The target is the phage head-tail adapter protein from Cupriavidus.

Target sequence: MGFDPAVFWSAFRSAGMLTTASWSGGPDFDVGFEEPETLMVEGALHVAERTIEYQTQDAPTLRRDDVVTIDGKRYRLSQTPQKQGDGFFSRAVLETAP

Starting minibinder sequence: NNERRGKLSPEDRREIKRMFREVEERLEELEEAVRNGSDESEIMEKFLQLIELIRELIREVKRSGDREDARKVARIARRVRKVLRELAQ

The predicted pose of the binder on its target:
């Protein structure tokens, strides 16, 4: 494996593709934040989930029901984060929180 | 120019449209290079070129405030992150 995913992640940050998430369980960390949108897939409507993608090492203890703040808005993890591929990245589904 | 403070001029709209086309083309080339198993230096070069173009596009879309363009950028970003996931298996 010759690719270093941290190099790619750093490039995402420099391009403005990442945003900052904060939480009480540790330091702020960068996320790829995706807002819900309605999609037409094979003639059917789908609603994309609100998600974050992040380097697992940046928030290794993040778990279901933790609250993150992104752009001044609070979100709760509705599910346990899912490690992607070899586990260098994790992905979590969010719902709005009070 | 005052009359268009909340909207793009025709020239600005054409430029952003051109930037989207260029980003889409470079993204397709990167995706194809990954699919074809191109060597690491070729993929890295295409990736870095693409990222710089996306950086400029994001700057312009943020300046414009256009919500539809912002959604298009988000979709492009998702595709780029998918490429990274495929590389990092």
């Amino acid at each position: 494996m010759g690719f270093d995913p941290a190099v790619f992640w750093s490039a995402f940050r420099s391009a403005g593709m990442l945003t900052t998430a904060s939480w009480s369980g540790g330091p702020d960390f960068d996320v790829g934040f995706e807002e819900p949108e309605t999609l037409m897939v094979e003639g059917a409507l789908h609603v994309a989930e609100r998600t974050i993608e992040y380097q697992t090492q940046d928030a290794p203890t993040l778990r279901r029901d933790d609250v993150v703040t992104i752009d001044g808005k609070r979100y709760r993890l509705s599910q346990t984060p899912q490690k992607q591929g070899d586990g260098f990245f994790s992905r979590a589904v969010l719902e709005t929180a009070p | 120019n005052n009359e268009r403070r909340g909207k793009l001029s025709p020239e600005d709209r054409r430029e952003i449209k051109r930037m989207f086309r260029e980003v889409e083309e470079r993204l397709e080339e990167l995706e194809e290079a990954v699919r074809n198993g191109s060597d690491e230096s070729e993929i890295m070069e295409k990736f870095l070129q693409l990222i710089e173009l996306i950086r400029e596009l994001i700057r312009e879309v943020k300046r414009s405030g256009d919500r539809e363009d912002a959604r298009k950028v988000a979709r492009i970003a998702r595709r780029v992150r998918k490429v990274l996931r495929e590389l990092a298996q």

Nothing here is measured in a lab: every structure and every outcome is a computed prediction.

The first mutant carries two swaps in the binder's second helix, Glu40 to Ser and Arg55 to Tyr. In the starting design, which serves as the template, Glu40 rests on target Gly2 and Phe3 and hydrogen-bonds to the Gly2 backbone, while Arg55 lies against target Ala15. With both swaps included, the binder is predicted to track the template closely, and neither is kept. Ser40 bonds to the backbone of target Met1 instead, and Tyr55 still meets Ala15, so each seems to stand in for its predecessor.

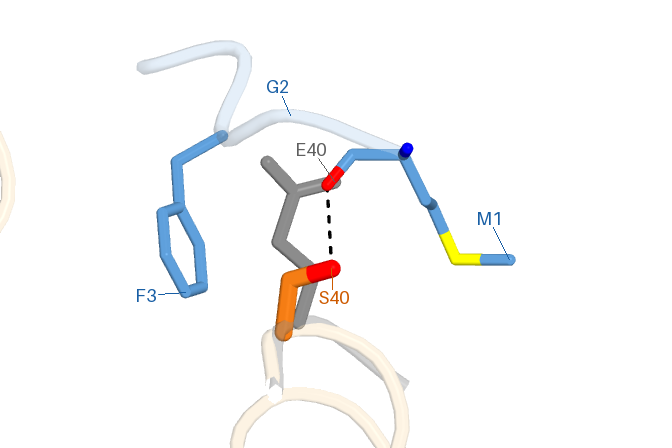
Glu40 to Ser beside target Met1, Gly2 and Phe3, with the old side chain gray, the new one orange and target residues blue. The close-ups each come from a single predicted structure, whose polar contacts are dashed; only those that persist from model to model count as bonds in the text.

Next come Ile43 to Ala in the second helix and Arg81 to Leu in the third. Ile43 touches target Phe3, while Arg81 lies on target Phe12 and Gly32 and forms salt bridges with Glu34 and Glu53. Introducing the pair lowers predicted affinity. The mutant cannot be placed reliably on the target, so its contacts are unknown. Leucine cannot form salt bridges and alanine has little reach, and either loss could be responsible.

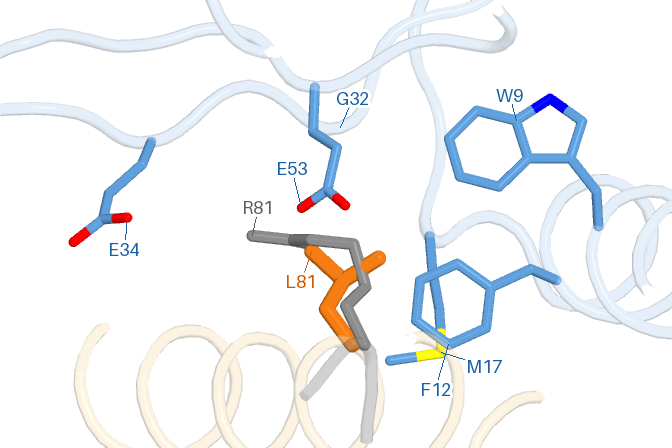
Arg81 to Leu, with target Trp9, Phe12, Met17, Gly32, Glu34 and Glu53.

Ile54 to Leu changes a second-helix residue that leans on target Met17. Against the template, predicted binding is equivalent. Leu54 only grazes the methionine, which suggests that a snug fit at this particular spot is dispensable.

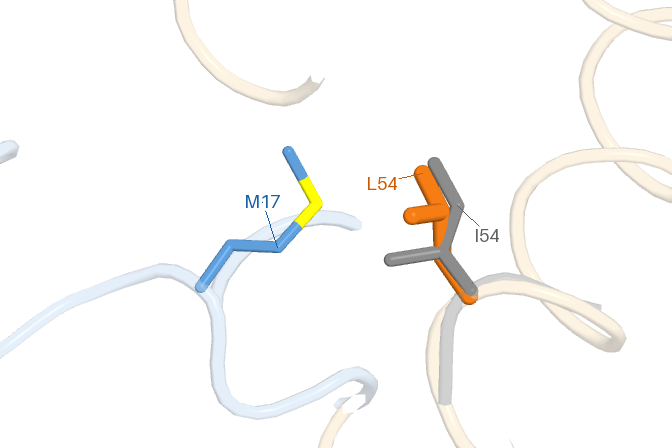
Ile54 to Leu beside target Met17.

Two third-helix swaps follow, Ala77 to Tyr and Ala88 to Asp. Ala77 sits against target Met17, and Ala88 just brushes target Pro5 and Asp86. The binder with both is a comparable hit to the template in the prediction. Tyr77 keeps Met17 and reaches target Gly32, whereas Asp88 puts a negative charge near that of Asp86. A gain and a penalty may cancel, or both may be unimportant.

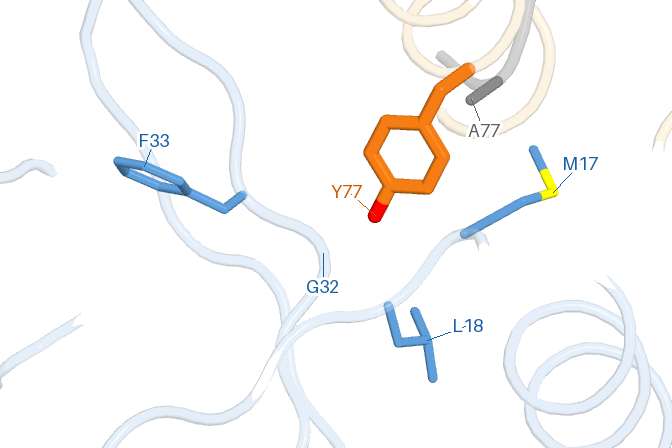
Ala77 to Tyr, with target Met17, Leu18, Gly32 and Phe33.

Glu40 to Ala shortens the binder side chain that lies by target Gly2 and Phe3. In the modelled complex, this variant binds as favorably as the template. Ala40 touches target Met1 and Phe3 without any hydrogen bond, so the glutamate's bond to the Gly2 backbone probably contributes little.

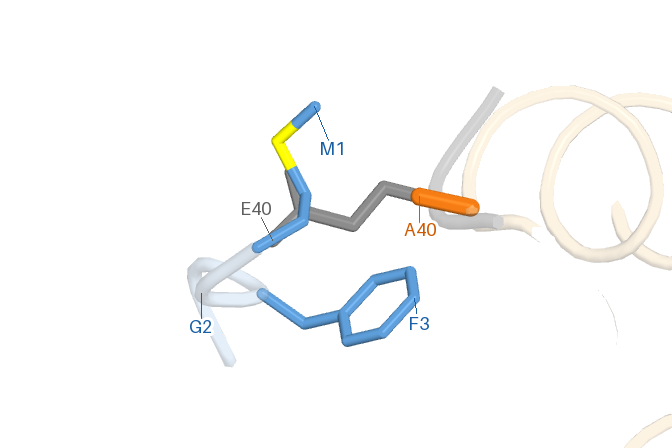
Glu40 to Ala, with target Met1, Gly2 and Phe3.

Another mutant combines Glu40 to Asp, beside target Gly2 and Phe3, with Ala88 to Pro, at the fringe of target Pro5 and Asp86. As long as both are present, the binder is expected to keep pace with the template. Asp40 bonds to the backbone of target Met1, and both new residues touch Phe3. These edges of the interface appear to accept quite different side chains.

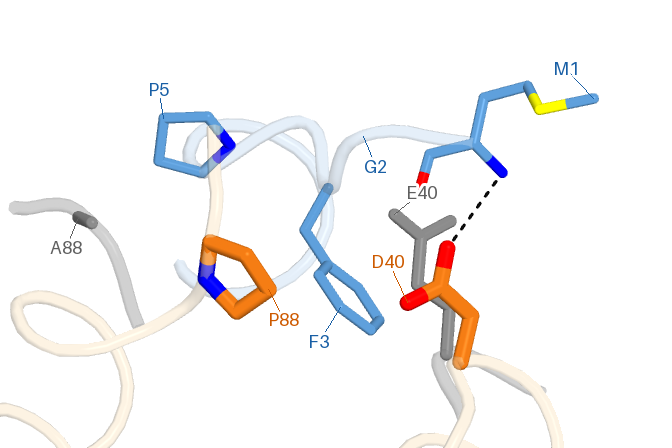
Glu40 to Asp and Ala88 to Pro, with target Met1, Gly2, Phe3 and Pro5.

Arg71 to Phe and Ala77 to Leu both fall in the third helix, where Arg71 makes glancing contact with target Glu37 and Ala77 meets target Met17. Introducing them reduces computed affinity. No trustworthy arrangement of the complex emerges, so contacts cannot explain the drop. Since position 77 accommodates tyrosine, size alone is an unlikely cause; leucine's branched shape or the lost positive charge at 71 might matter.

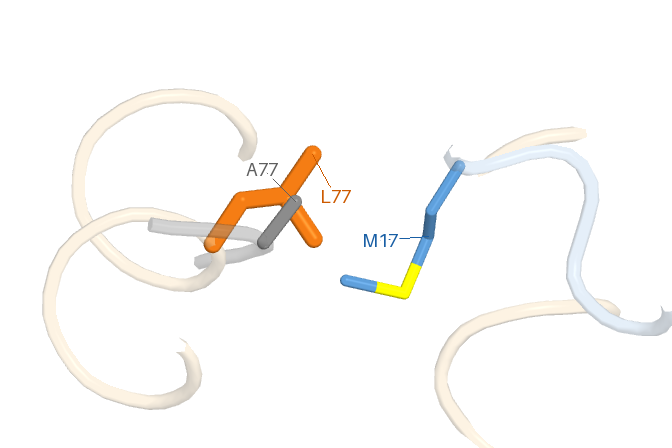
Ala77 to Leu beside target Met17.

Ile51 to Pro replaces a second-helix residue that contacts target Ala11 and Phe12. Mutant versus template is a predicted tie. Pro51 holds on to Ala11 alone, while nearby binder residues rearrange their contacts with target Phe3. Proline usually strains a helix, so this tolerance deserves caution, but it suggests that isoleucine is not essential here.

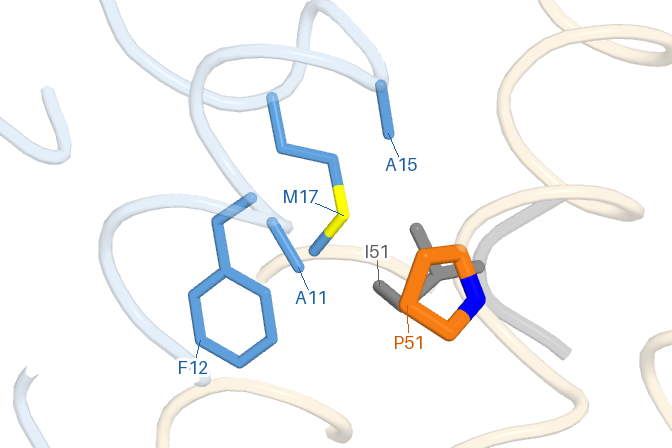
Ile51 to Pro, with target Ala11, Phe12, Ala15 and Met17.

Leu48 to Met alters a second-helix residue that has no consistent contact with the target. The binder with this swap is predicted to be a far stronger hit, and it becomes the template. Met48 settles against Phe8 and Ala11 on a target helix. Contacts around target Phe3 shift too: binder Met44 and Leu84 gain it, Ile43 loses it, and Glu40 now bonds to its backbone. Methionine's longer, unbranched chain probably reaches a hydrophobic patch that leucine cannot, showing why idle positions beside an interface are worth testing.

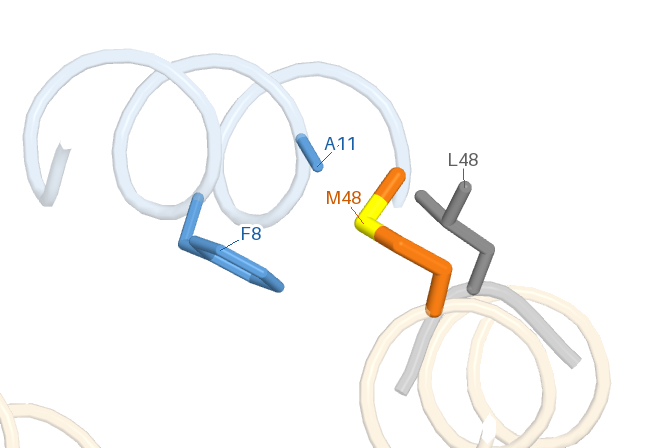
Leu48 to Met, with target Phe8 and Ala11.

On the Met48 template, Arg85 to Gln and Leu87 to Lys change the end of the third helix. Arg85 forms a salt bridge with target Glu53, and Leu87 touches target Phe3. In the computed complex, the variant binds about as favorably as the template. Gln85 trades the bridge for contact with target Phe89, and Lys87 still meets Phe3, presumably through its hydrocarbon stem. That bridge looks replaceable.

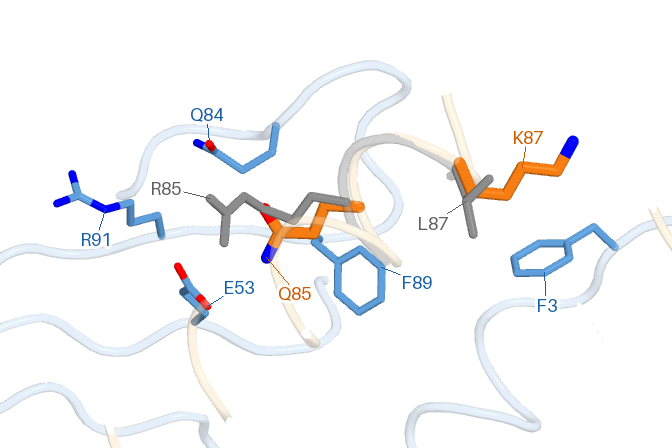
Arg85 to Gln and Leu87 to Lys, with target Phe3, Glu53, Gln84, Phe89 and Arg91.

The next mutant pairs Glu11 to Lys with Ile58 to Val. Glu11, in the first helix, has no lasting target contact, while Ile58, in the second, fits against target Gly16 and Met17. With these swaps included, the binder is predicted to fall far short of the template. Lys11 stays unengaged, Val58 only skims target Ala15 and Gly16, and binder Met48 loses target Phe8 and Ala11. The shorter valine is the likelier cause, though this pair cannot separate it from the charge reversal.

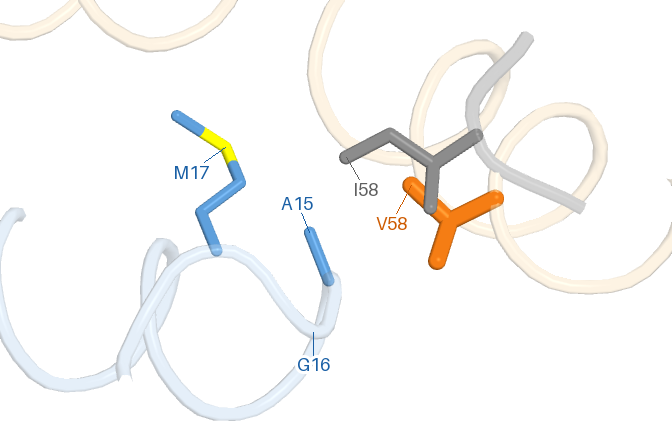
Ile58 to Val, with target Ala15, Gly16 and Met17.

Met44 to Gln in the second helix comes with Arg78 to Lys in the third. Met44 contacts target Phe3 and Phe8, and Arg78 forms a salt bridge with target Glu34. Introducing both raises predicted affinity, and they join Met48 in the template. Each new residue keeps the old partners, while binder Leu84 gains target Trp9 and binder Glu40 nestles against Phe3. A subtly better seating may explain the gain, but neither swap can be credited alone.

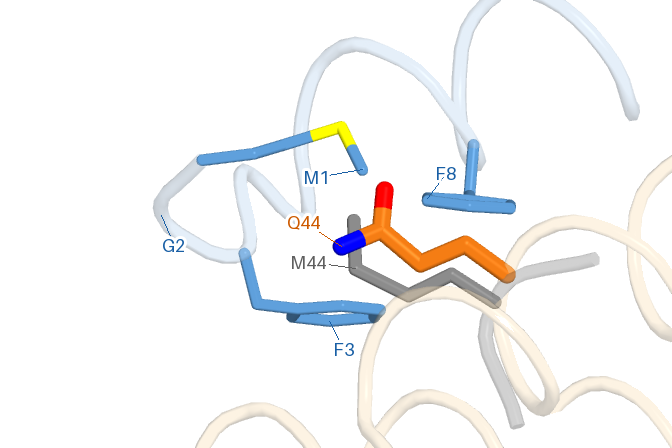
Met44 to Gln, with target Met1, Gly2, Phe3 and Phe8.

Ile58 to Val now appears by itself, trimming the binder side chain that covers target Gly16 and Met17. Against the new template, predicted binding is far weaker. Val58 hardly reaches those residues, and farther away binder Glu40 loses its hydrogen bond to target Phe3 while Gln44 parts from that residue. One missing methyl group seems to loosen the helix along its length, and it could also account for the earlier drop alongside Lys11.

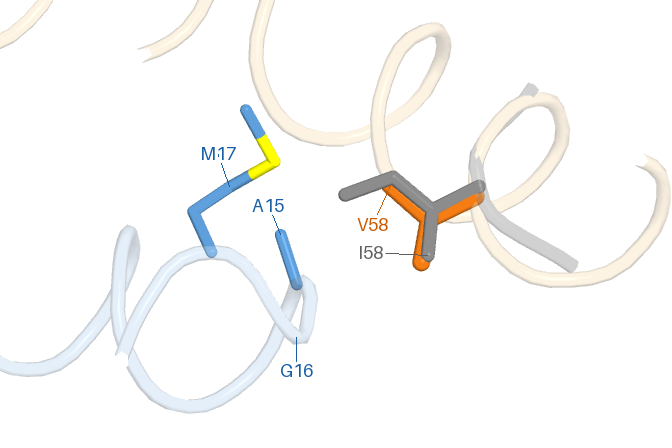
Ile58 to Val beside target Ala15, Gly16 and Met17.

Gln44 to Asp is paired with Gln89 to Met at the binder's tail. Gln44 lies against target Phe3 and Phe8, and Gln89 against target Gly85. The binder with both is a weaker predicted hit than the template. Asp44 retains only Phe8, and Met89 merely brushes target Gly85 and Asp86. A short, charged side chain plausibly suits the aromatic rings poorly, although the tail swap may share the blame.

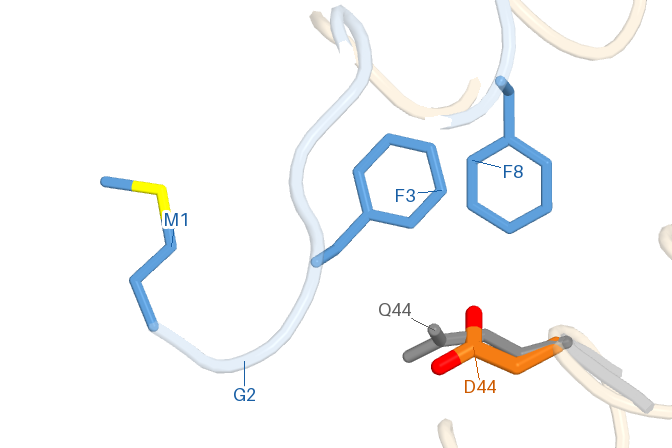
Gln44 to Asp, with target Met1, Gly2, Phe3 and Phe8.

Glu40 to Gln and Leu84 to Arg come next. Glu40 bonds to the backbone of target Phe3, while Leu84, in the third helix, nests among target Phe3, Pro5, Phe8, Trp9, Phe12 and Phe89. In the modelled complex, this variant binds far less favorably than the template. Gln40 loses the hydrogen bond. Arg84 gives up Phe3, Pro5 and Trp9 and pairs with target Glu53, which loses its bridge to binder Arg81. Given the earlier tolerance at 40, a charge in this hydrophobic pocket is the likely problem.

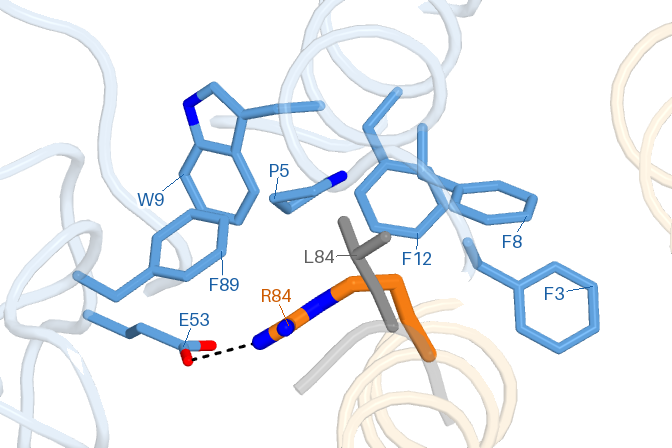
Leu84 to Arg, with target Phe3, Pro5, Phe8, Trp9, Phe12, Glu53 and Phe89.

Ile51 to Thr accompanies Arg75 to Glu. Ile51 rests on target Ala11 and Phe12, and Arg75, in the third helix, forms a salt bridge with target Glu37. Carrying both, the binder is expected to underperform the template by a wide margin. Thr51 keeps its partners, but Glu75 disengages from the target. Because position 51 accepts even proline, repulsion from Glu37 is the more plausible cause, though threonine's polar hydroxyl may also cost something.

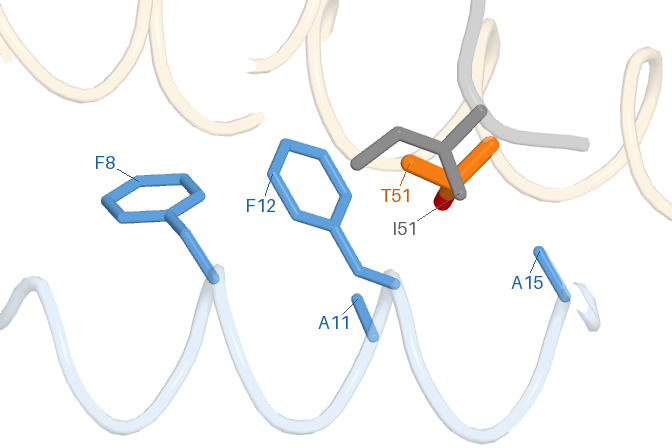
Ile51 to Thr, with target Phe8, Ala11, Phe12 and Ala15.

Gln44 to Trp puts a large ring where the binder's glutamine meets target Phe3 and Phe8. Introducing it sharply lowers predicted affinity. Trp44 lies on target Val7 and Phe8, while binder Met48 loses Phe8 and binder Leu84 loses target Phe3 and Trp9. The ring appears to crowd its neighbors out of their contacts, so an aromatic patch need not favor an aromatic partner.

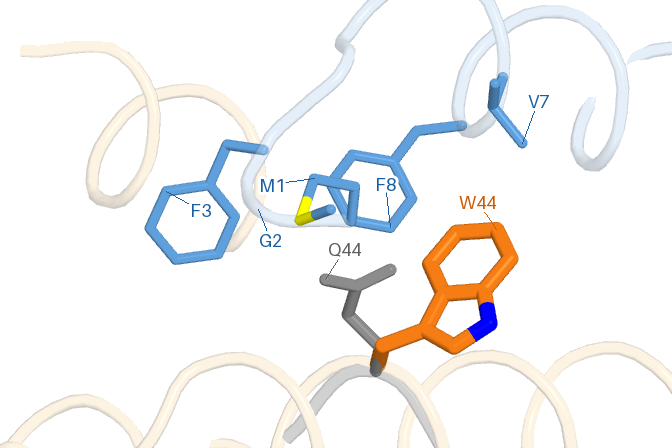
Gln44 to Trp, with target Met1, Gly2, Phe3, Val7 and Phe8.

Leu84 to Ile moves the branch point of the binder side chain lodged among target Pro5 and the surrounding aromatic rings. Compared with the template, computed binding is much weaker. Ile84 keeps target Phe8, Trp9, Phe12 and Phe89 but misses Phe3 and Pro5, and binder Phe47 and Met48 lose Phe12 and Phe8, respectively. Since leucine and isoleucine match in size, the pocket probably selects for shape.

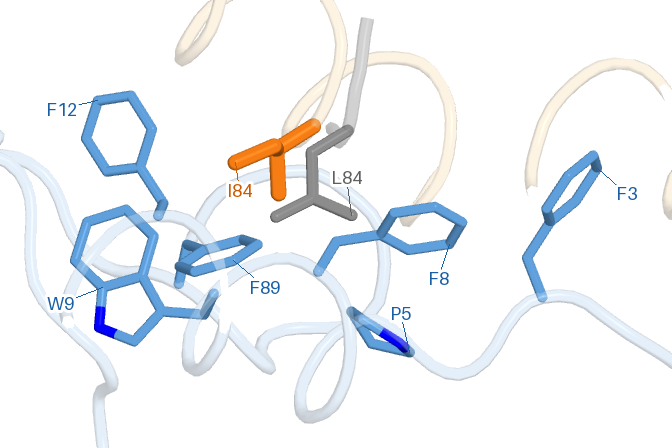
Leu84 to Ile, with target Phe3, Pro5, Phe8, Trp9, Phe12 and Phe89.

Ala88 to Val enlarges a third-helix residue that now sits on target Pro5. The binder with this swap is a comparable predicted hit, and the template stays. Val88 adds target Phe89 while binder Leu84 loses target Trp9, perhaps an even exchange.

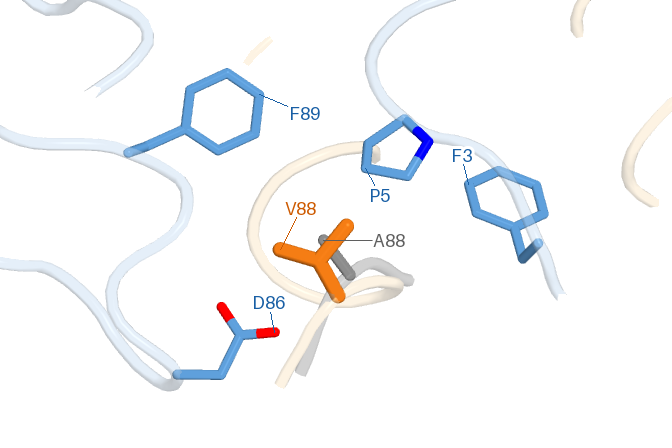
Ala88 to Val, with target Phe3, Pro5, Asp86 and Phe89.

The best design overall carries Met44 to Gln, Leu48 to Met and Arg78 to Lys. Its interface is modelled with confidence, and it is predicted to bind far better than the starting design.

Final sequence: NNERRGKLSPEDRREIKRMFREVEERLEELEEAVRNGSDESEIQEKFMQLIELIRELIREVKRSGDREDARKVARIAKRVRKVLRELAQ

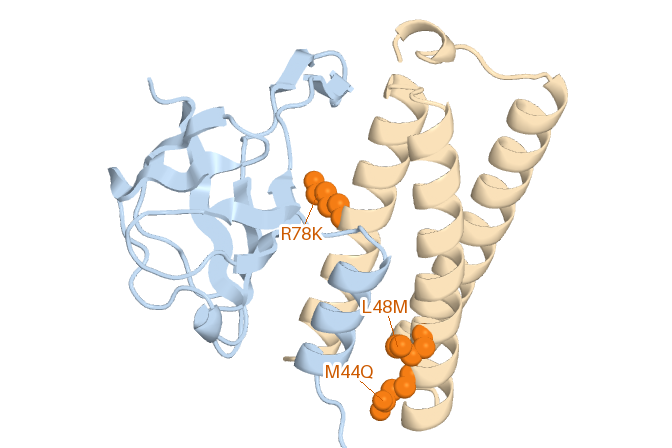
The whole final complex, with the target pale blue, the binder pale orange and the side chains that differ from the start as orange spheres.

Against this target, the predictions favor closely fitted hydrophobic side chains from the binder's second and third helices. They point to methionine at 48 to reach target Phe8 and Ala11, isoleucine at 58 over target Gly16 and Met17, and leucine at 84 in the aromatic pocket, with binder Phe47 and Val80 covering target Phe12. They also favor positive residues at 75, 78 and 81, facing target Glu37, Glu34 and Glu53, although the evidence there comes from paired swaps. Binder position 44 appears best served by a flexible, uncharged side chain of moderate size, with glutamine favored in the company of Lys78.

Binder positions 40, 54, 55, 85, 87 and 88 look more forgiving. The predictions argue against shortening Ile58, rebranching or charging Leu84, placing a bulky ring or probably an acid at 44, and giving up the positive charges at 75 and 81.